Q: The target is the phosphopantetheine-binding protein from Methylosinus, with this sequence: MADDPQEKAKLVEEIIEVIAAEGMVDRTKVTPDATIESLDLKSVDIVMILTALEEKFNVYIPMDGSLQDAKTVEALIGAIAEYVMKEREKQ

The starting binder is this nanobody: QVQLVESGGGLVQPGGSLRLSCAASGIWDDYDAAGWYRQAPGKQRELVARSYEDDERGYADSVKGRFTISRDNDKSTVYLQMNSLKPEDTAVYYCNIVHMDPVASSYTFSWGQGTQVTVSS

In silico complex, binder last:
Amino acid sequence: MADDPQEKAKLVEEIIEVIAAEGMVDRTKVTPDATIESLDLKSVDIVMILTALEEKFNVYIPMDGSLQDAKTVEALIGAIAEYVMKEREKQ
Amino acid sequence: QVQLVESGGGLVQPGGSLRLSCAASGIWDDYDAAGWYRQAPGKQRELVARSYEDDERGYADSVKGRFTISRDNDKSTVYLQMNSLKPEDTAVYYCNIVHMDPVASSYTFSWGQGTQVTVSS
Repeated sequence: MADDPQEKAKLVEEIIEVIAAEGMVDRTKVTPDATIESLDLKSVDIVMILTALEEKFNVYIPMDGSLQDAKTVEALIGAIAEYVMKEREKQ
Repeated sequence: QVQLVESGGGLVQPGGSLRLSCAASGIWDDYDAAGWYRQAPGKQRELVARSYEDDERGYADSVKGRFTISRDNDKSTVYLQMNSLKPEDTAVYYCNIVHMDPVASSYTFSWGQGTQVTVSS
């Protein structure tokens, strides 16, 4: 198991920063209870956020399963963080 | 495939203005978003402005009120009007176009090679 709580916390912060920058959303509004809709994030914004995260972490992030079902920022970040940590385990 | 060429960059004094152009060739008429990014030396690329298919527009806080993204479909061109320029706006500016390929159900991206903007007295 490569699930390090400190690593996950740092990863979550990095993901939030990318969401805010690439989504052009005030960083203070990117809270756990925010939704994709409440932040006015369109499908293309999500794709560009994921693309930026793939570049930053040098991983491929498929748009499937938990990512497609996420309605809240917390769920989206959690799915991304889990996937990135899983990909790092393969290294 | 859409090929993009940026132009309009240059050296300008603080408070000045520039208009960047991003001319597209190839398939123009079906994109989901167009955007301008910038990258200063030693920094990560950042999104500056985005225009969506429905003409909604978004701007980074650092440029709101100073920059305006627009497009002219007849000329297959996306513009970035930059007013009240500051030294911190110095960067290479890139445009990109994003469109959904309806057959593959996936997004494709086209990027330009960049145009340099330098704001210095």

A: Every structure and outcome here is computed, and none comes from a measurement.

Q: Numbering each chain sequentially, would you expect a stronger or weaker binder from E53D in CDR2?

A: Neither; predicted binding is comparable to before. The acidic side chain gets shorter, but neither version keeps in contact with the target. The starting design remains the best so far.

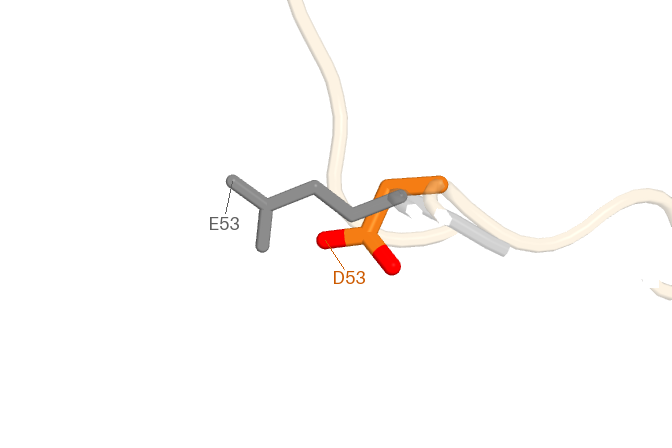
E53D, with the old side chain gray and the new one orange; target residues, blue in close-ups, are too distant to appear here. Here and below, any dashes link polar atoms that lie close in one sampled model; the text counts only contacts that most of the models share.

Q: I only have budget for designs that improve binding. Does D32K in CDR1 with R50G in CDR2 qualify?

A: It doesn't; predicted binding drops sharply. The binder's D32 has no stable contact, but its R50 forms salt bridges with the target's E22 and D45 and rests against M48. Glycine removes that side chain, a plausible cause, though the edits come together and the new design cannot be placed reliably on the target.

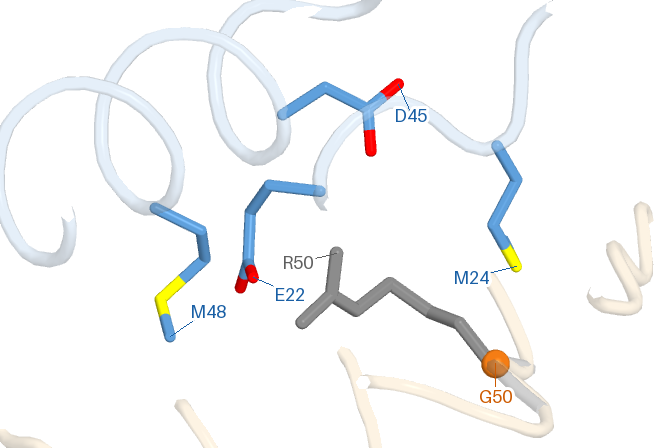
R50G, laid onto the earlier design's pose, with target residues E22, M24, D45 and M48.

Q: Is the interaction likely to be reinforced by D54N in CDR2 with Y107R in CDR3?

A: No, it is predicted to stay as it is. Binder position 54 makes no lasting contact either way. Y107 lies against the target's V44 and V47, which arginine gives up, and the binder's F109 also leaves target V47 and M48. Meanwhile, binder M100 settles against target S43 and V47, perhaps compensating. Neither edit is kept.

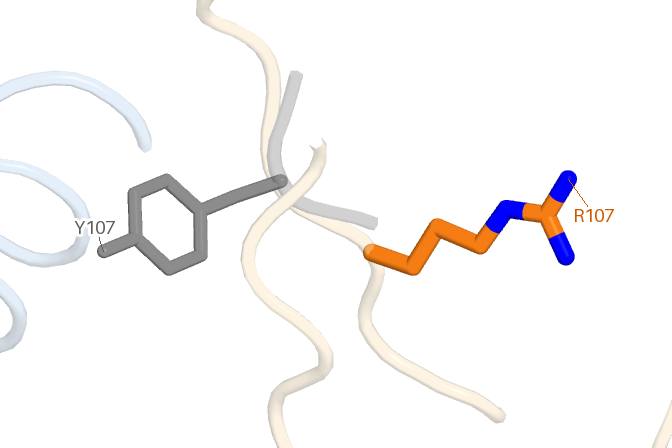
Y107R, with the old binder laid onto the new pose and no target residue near enough to draw.

Q: Rate S105G in CDR3: helps, hurts, or neutral?

A: Neutral, in the prediction. Glycine allows a loop more freedom, but neither it nor the serine engages the target, and the starting design stays.

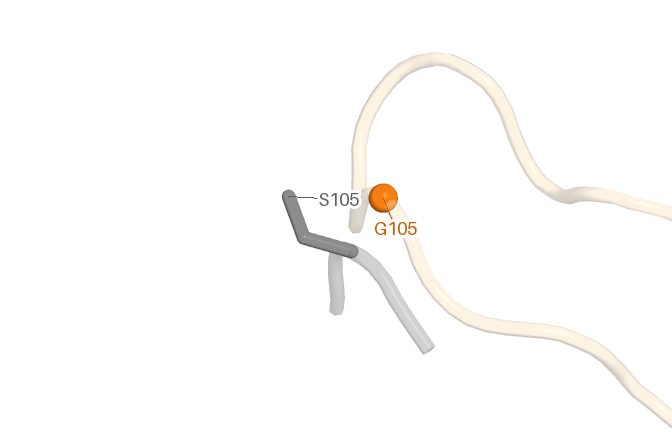
S105G, with no target residue close enough to show.

Q: Would N96W with Y107F, both in CDR3, make a stronger or weaker binder?

A: Far weaker, as modelled. The binder's N96 only grazes the target's M48, while its Y107 covers target V44 and V47. Phenylalanine merely drops a hydroxyl, whereas tryptophan adds a bulky ring system that may not fit. That is a guess, since the pair yields no trustworthy arrangement to inspect. Both edits are dropped.

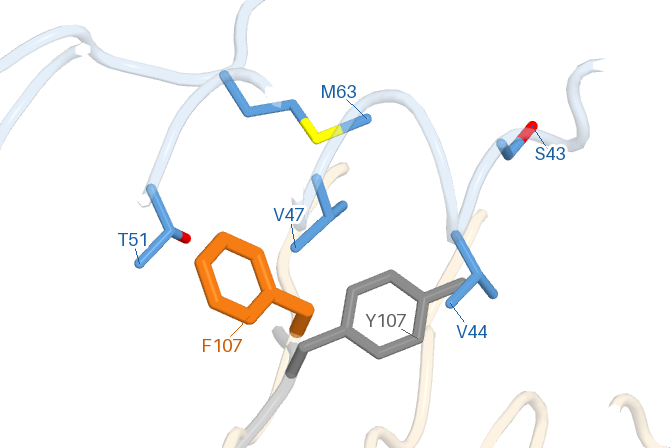
Y107F, with target residues S43, V44, V47, T51 and M63.

Q: Does F109V in CDR3 earn a place in my budget?

A: It does; predicted binding goes up. Phenylalanine touches V47 and M48 on a target helix. The smaller valine keeps only M48, but the binder's framework residue W111 now reaches that methionine too. Trimming the ring may let these hydrophobic groups fit together better. This becomes the best design so far, and F109V is carried forward.

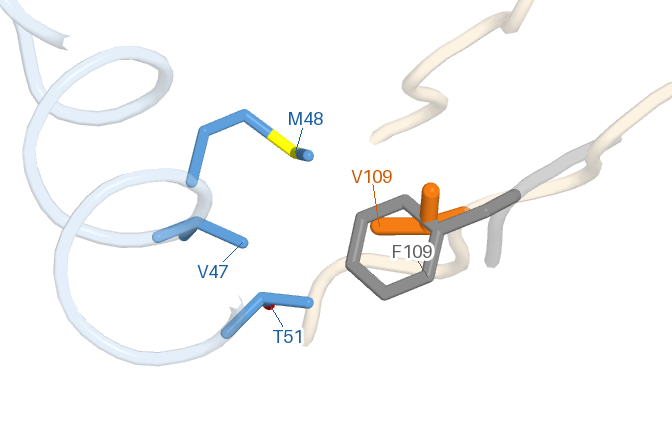
F109V, with target residues V47, M48 and T51.

Q: Is R50H likely to reinforce that design's interaction with the target?

A: No, it is predicted to undermine it badly. Here the binder's R50 bridges to target E22 and D45, hydrogen-bonds to the E22 backbone and leans on M48. Histidine replaces all this with packing against target M24. It is shorter and mostly uncharged, so it probably cannot satisfy this acidic site.

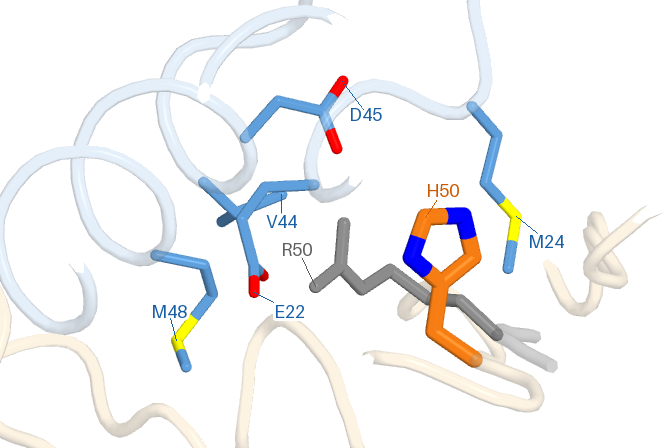
R50H, with target residues E22, M24, V44, D45 and M48.

Q: How do you rate R50A: helps, hurts, or neutral?

A: It hurts predicted binding greatly. Alanine holds none of the arginine's contacts. The binder's R57 picks up a salt bridge to target D45, while its E56 moves away from target D40 and loses its bridge to K42. A positive charge supplied from position 57 apparently cannot make up the loss, and R50 stays.

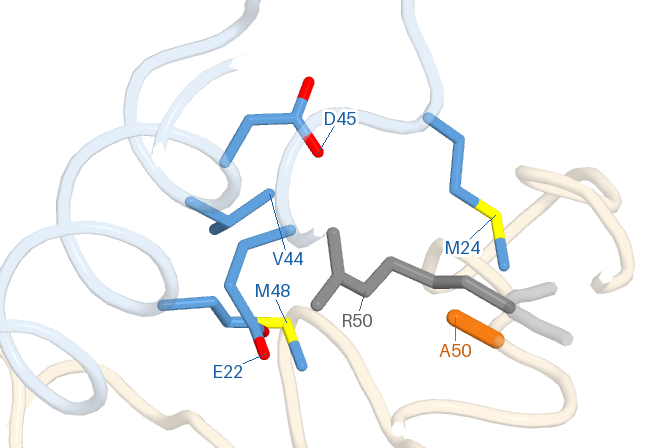
R50A, with target residues E22, M24, V44, D45 and M48.

Q: With R57T in CDR2 and A104T in CDR3, would you call the binder stronger or weaker?

A: Neither; the computed result is about the same. In the best design so far, neither position has a persistent partner on the target, and the threonines find none. They are not kept.

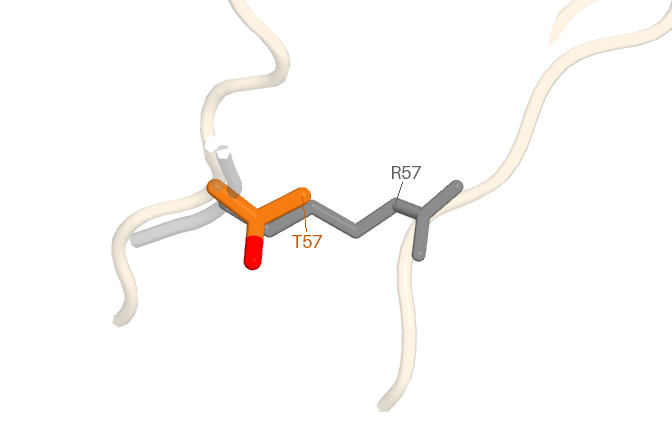
R57T, with no target residue within drawing distance.

Q: Does Y52L with E56D, both in CDR2, qualify for my budget?

A: It doesn't; predicted binding goes down. The binder's Y52 lies against target K42 and D45 and hydrogen-bonds to D45. Leucine has no hydroxyl and touches target V44 instead. The shorter D56 loses the salt bridge that E56 makes to target K42.

The target's E22 also loses its packing with binder Y37 and its salt bridge and backbone hydrogen bond with binder R50, which now touches target M24. The wider polar network seems disturbed, though neither edit can be blamed alone.

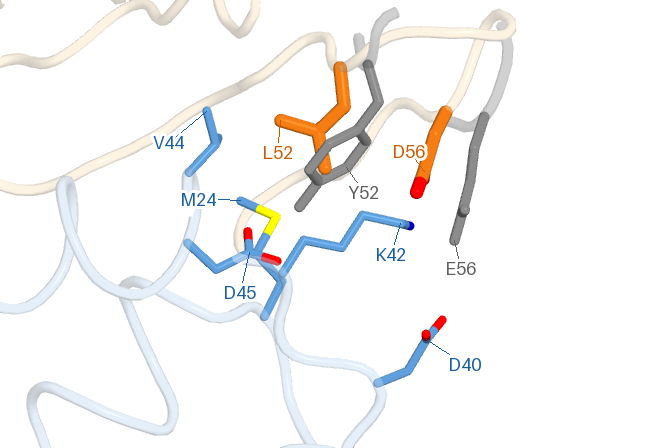
Y52L and E56D, with target residues M24, D40, K42, V44 and D45.

Q: Would Y107R by itself reinforce the best design so far?

A: No, binding is expected to stay much as it is. The tyrosine now sits against target S43, V44 and V47. Arginine keeps V47 and adds a salt bridge to target E54. Binder M100 moves onto the residues the tyrosine covered, but binder W111 leaves target M48. The gains and losses may cancel, and the edit is set aside.

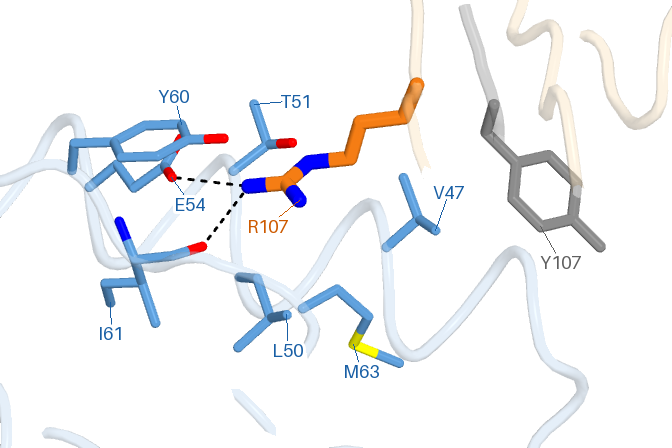
Y107R, with target residues V47, L50, T51, E54, Y60, I61 and M63.

Q: Rate R50K: helps, hurts, or neutral?

A: Neutral, by prediction. Lysine keeps the salt bridge to target D45 and the hydrogen bond to the E22 backbone. It gives up the E22 salt bridge and M48, but bonds to the target's G23 backbone and touches M24, while binder Y37 takes up M48. Set beside histidine and alanine, this suggests that the site needs a long, positive side chain. The best design so far keeps arginine.

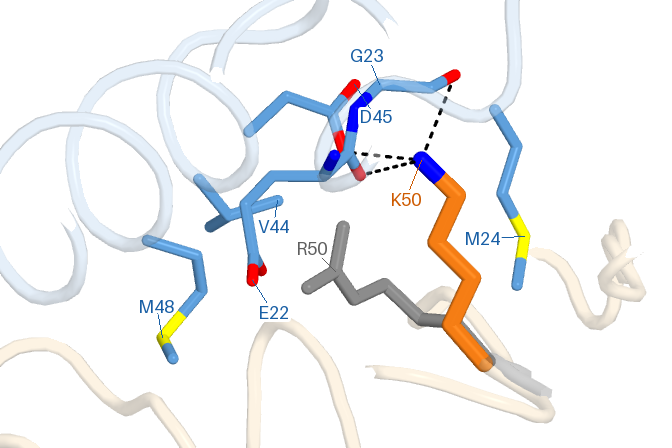
R50K, with target residues E22, G23, M24, V44, D45 and M48.

Q: If H99E were made in CDR3, would the binder be stronger or weaker?

A: Neither; modelled binding is comparable. The histidine has no regular contact with the target, and the new negative charge gains none, so the edit is left out.

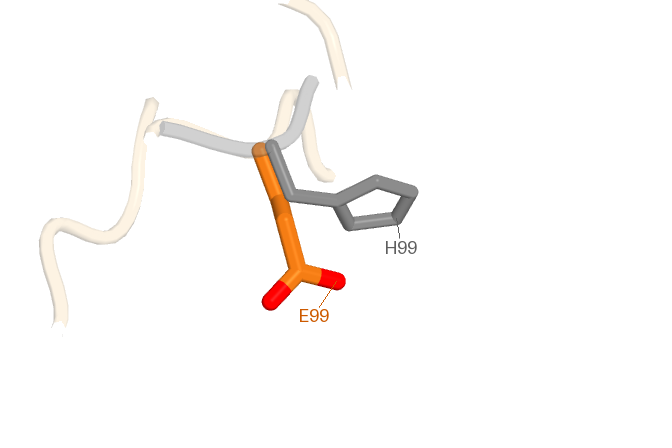
H99E, with no target residue near enough to appear.

Q: Is G58K in CDR2 with Y107F in CDR3 worth my budget?

A: It is; predicted binding rises. The binder's G58 just brushes target M24. Lysine lies against that methionine, hydrogen-bonds to the backbone of target D40 and forms salt bridges with D40 and D45. Binder F107 keeps target V47 but lets go of S43 and V44.

The lysine looks the likelier contributor, since its carbon chain suits methionine and its charged tip suits the acids, but neither edit is tested alone. Both join F109V in the best design so far.

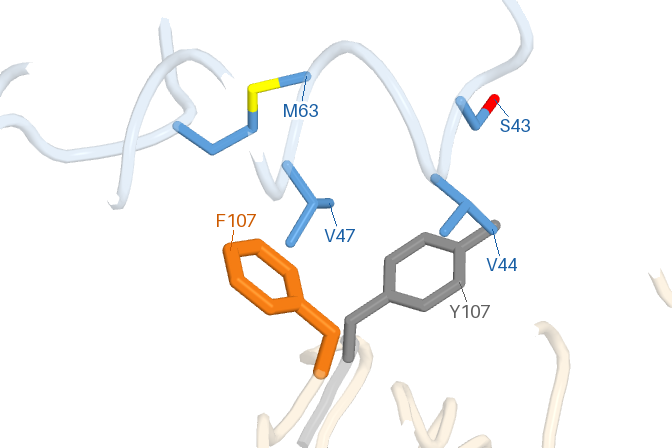
Y107F, with target residues S43, V44, V47 and M63.

Q: Is the interaction likely to be reinforced by E56R in CDR2 with V98S in CDR3?

A: No, the prediction is that it weakens. The binder's E56 pairs with target K42 while sitting near the like-charged D40. Arginine reverses this, pairing with D40 but sitting near the positive K42.

Binder V98 nestles against target V44 and M48, whereas the small, polar serine hardly reaches V44. Binder Y52 and F107 gain contact with V44 without rescuing the design. Lost hydrophobic packing is a reasonable explanation, but the edits are not separated, and neither is kept.

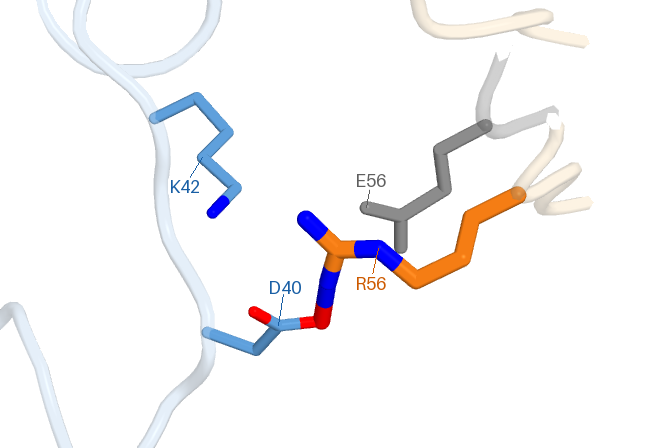
E56R, with target residues D40 and K42.

Q: And E56T: helps, hurts, or neutral?

A: Neutral, as computed. Threonine only skims target K42, giving up the salt bridge but also removing the negative charge beside target D40, so the effects may offset. This tolerance hints that Y52L and V98S matter more than their partner edits at position 56, without proving it. E56 stays.

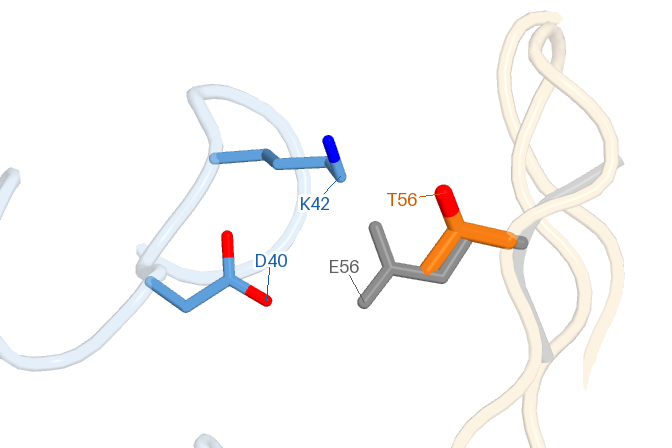
E56T, with target residues D40 and K42.

Q: Which design is best overall?

A: The one carrying G58K, Y107F and F109V. It is predicted to bind better than the starting design, with moderate confidence in the modelled interface. Its sequence is: QVQLVESGGGLVQPGGSLRLSCAASGIWDDYDAAGWYRQAPGKQRELVARSYEDDERKYADSVKGRFTISRDNDKSTVYLQMNSLKPEDTAVYYCNIVHMDPVASSFTVSWGQGTQVTVSS

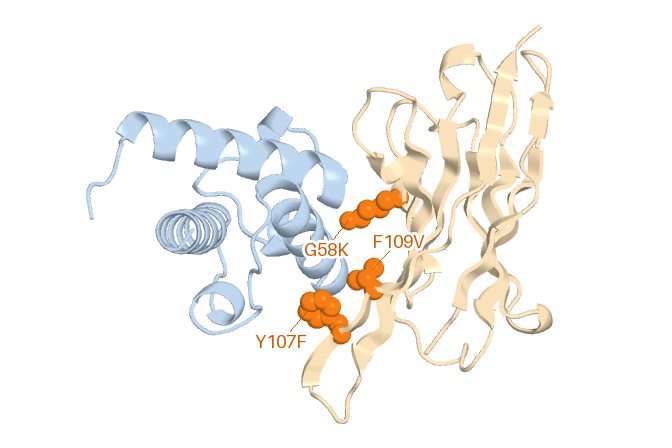
The whole final complex, with the target pale blue, the binder pale orange and the side chains that differ from the start as orange spheres.

Q: What does this target want from a binder?

A: The predictions favor long, positive side chains facing the target's E22, D40 and D45. Binder position 50 takes arginine or lysine, and lysine at 58 appears to extend that network. Tyrosine at 52 adds a hydrogen bond to target D45. In the binder's framework, Y37 and L47 meet target E22 and R45 pairs with target E55, though no edit tests them.

They also favor hydrophobic cover for the target's V44, V47 and M48, supplied by binder A33, V98, F107, V109 and W111. Bigger is not always better there: valine outdoes phenylalanine at 109. Position 107 is more forgiving and tolerates arginine.

They argue against short, uncharged residues at binder position 50. Less certainly, because each comes with another edit, they also disfavor leucine at 52, tryptophan at 96 and serine at 98. Edits confined to loop positions that do not touch the target bring no predicted gain.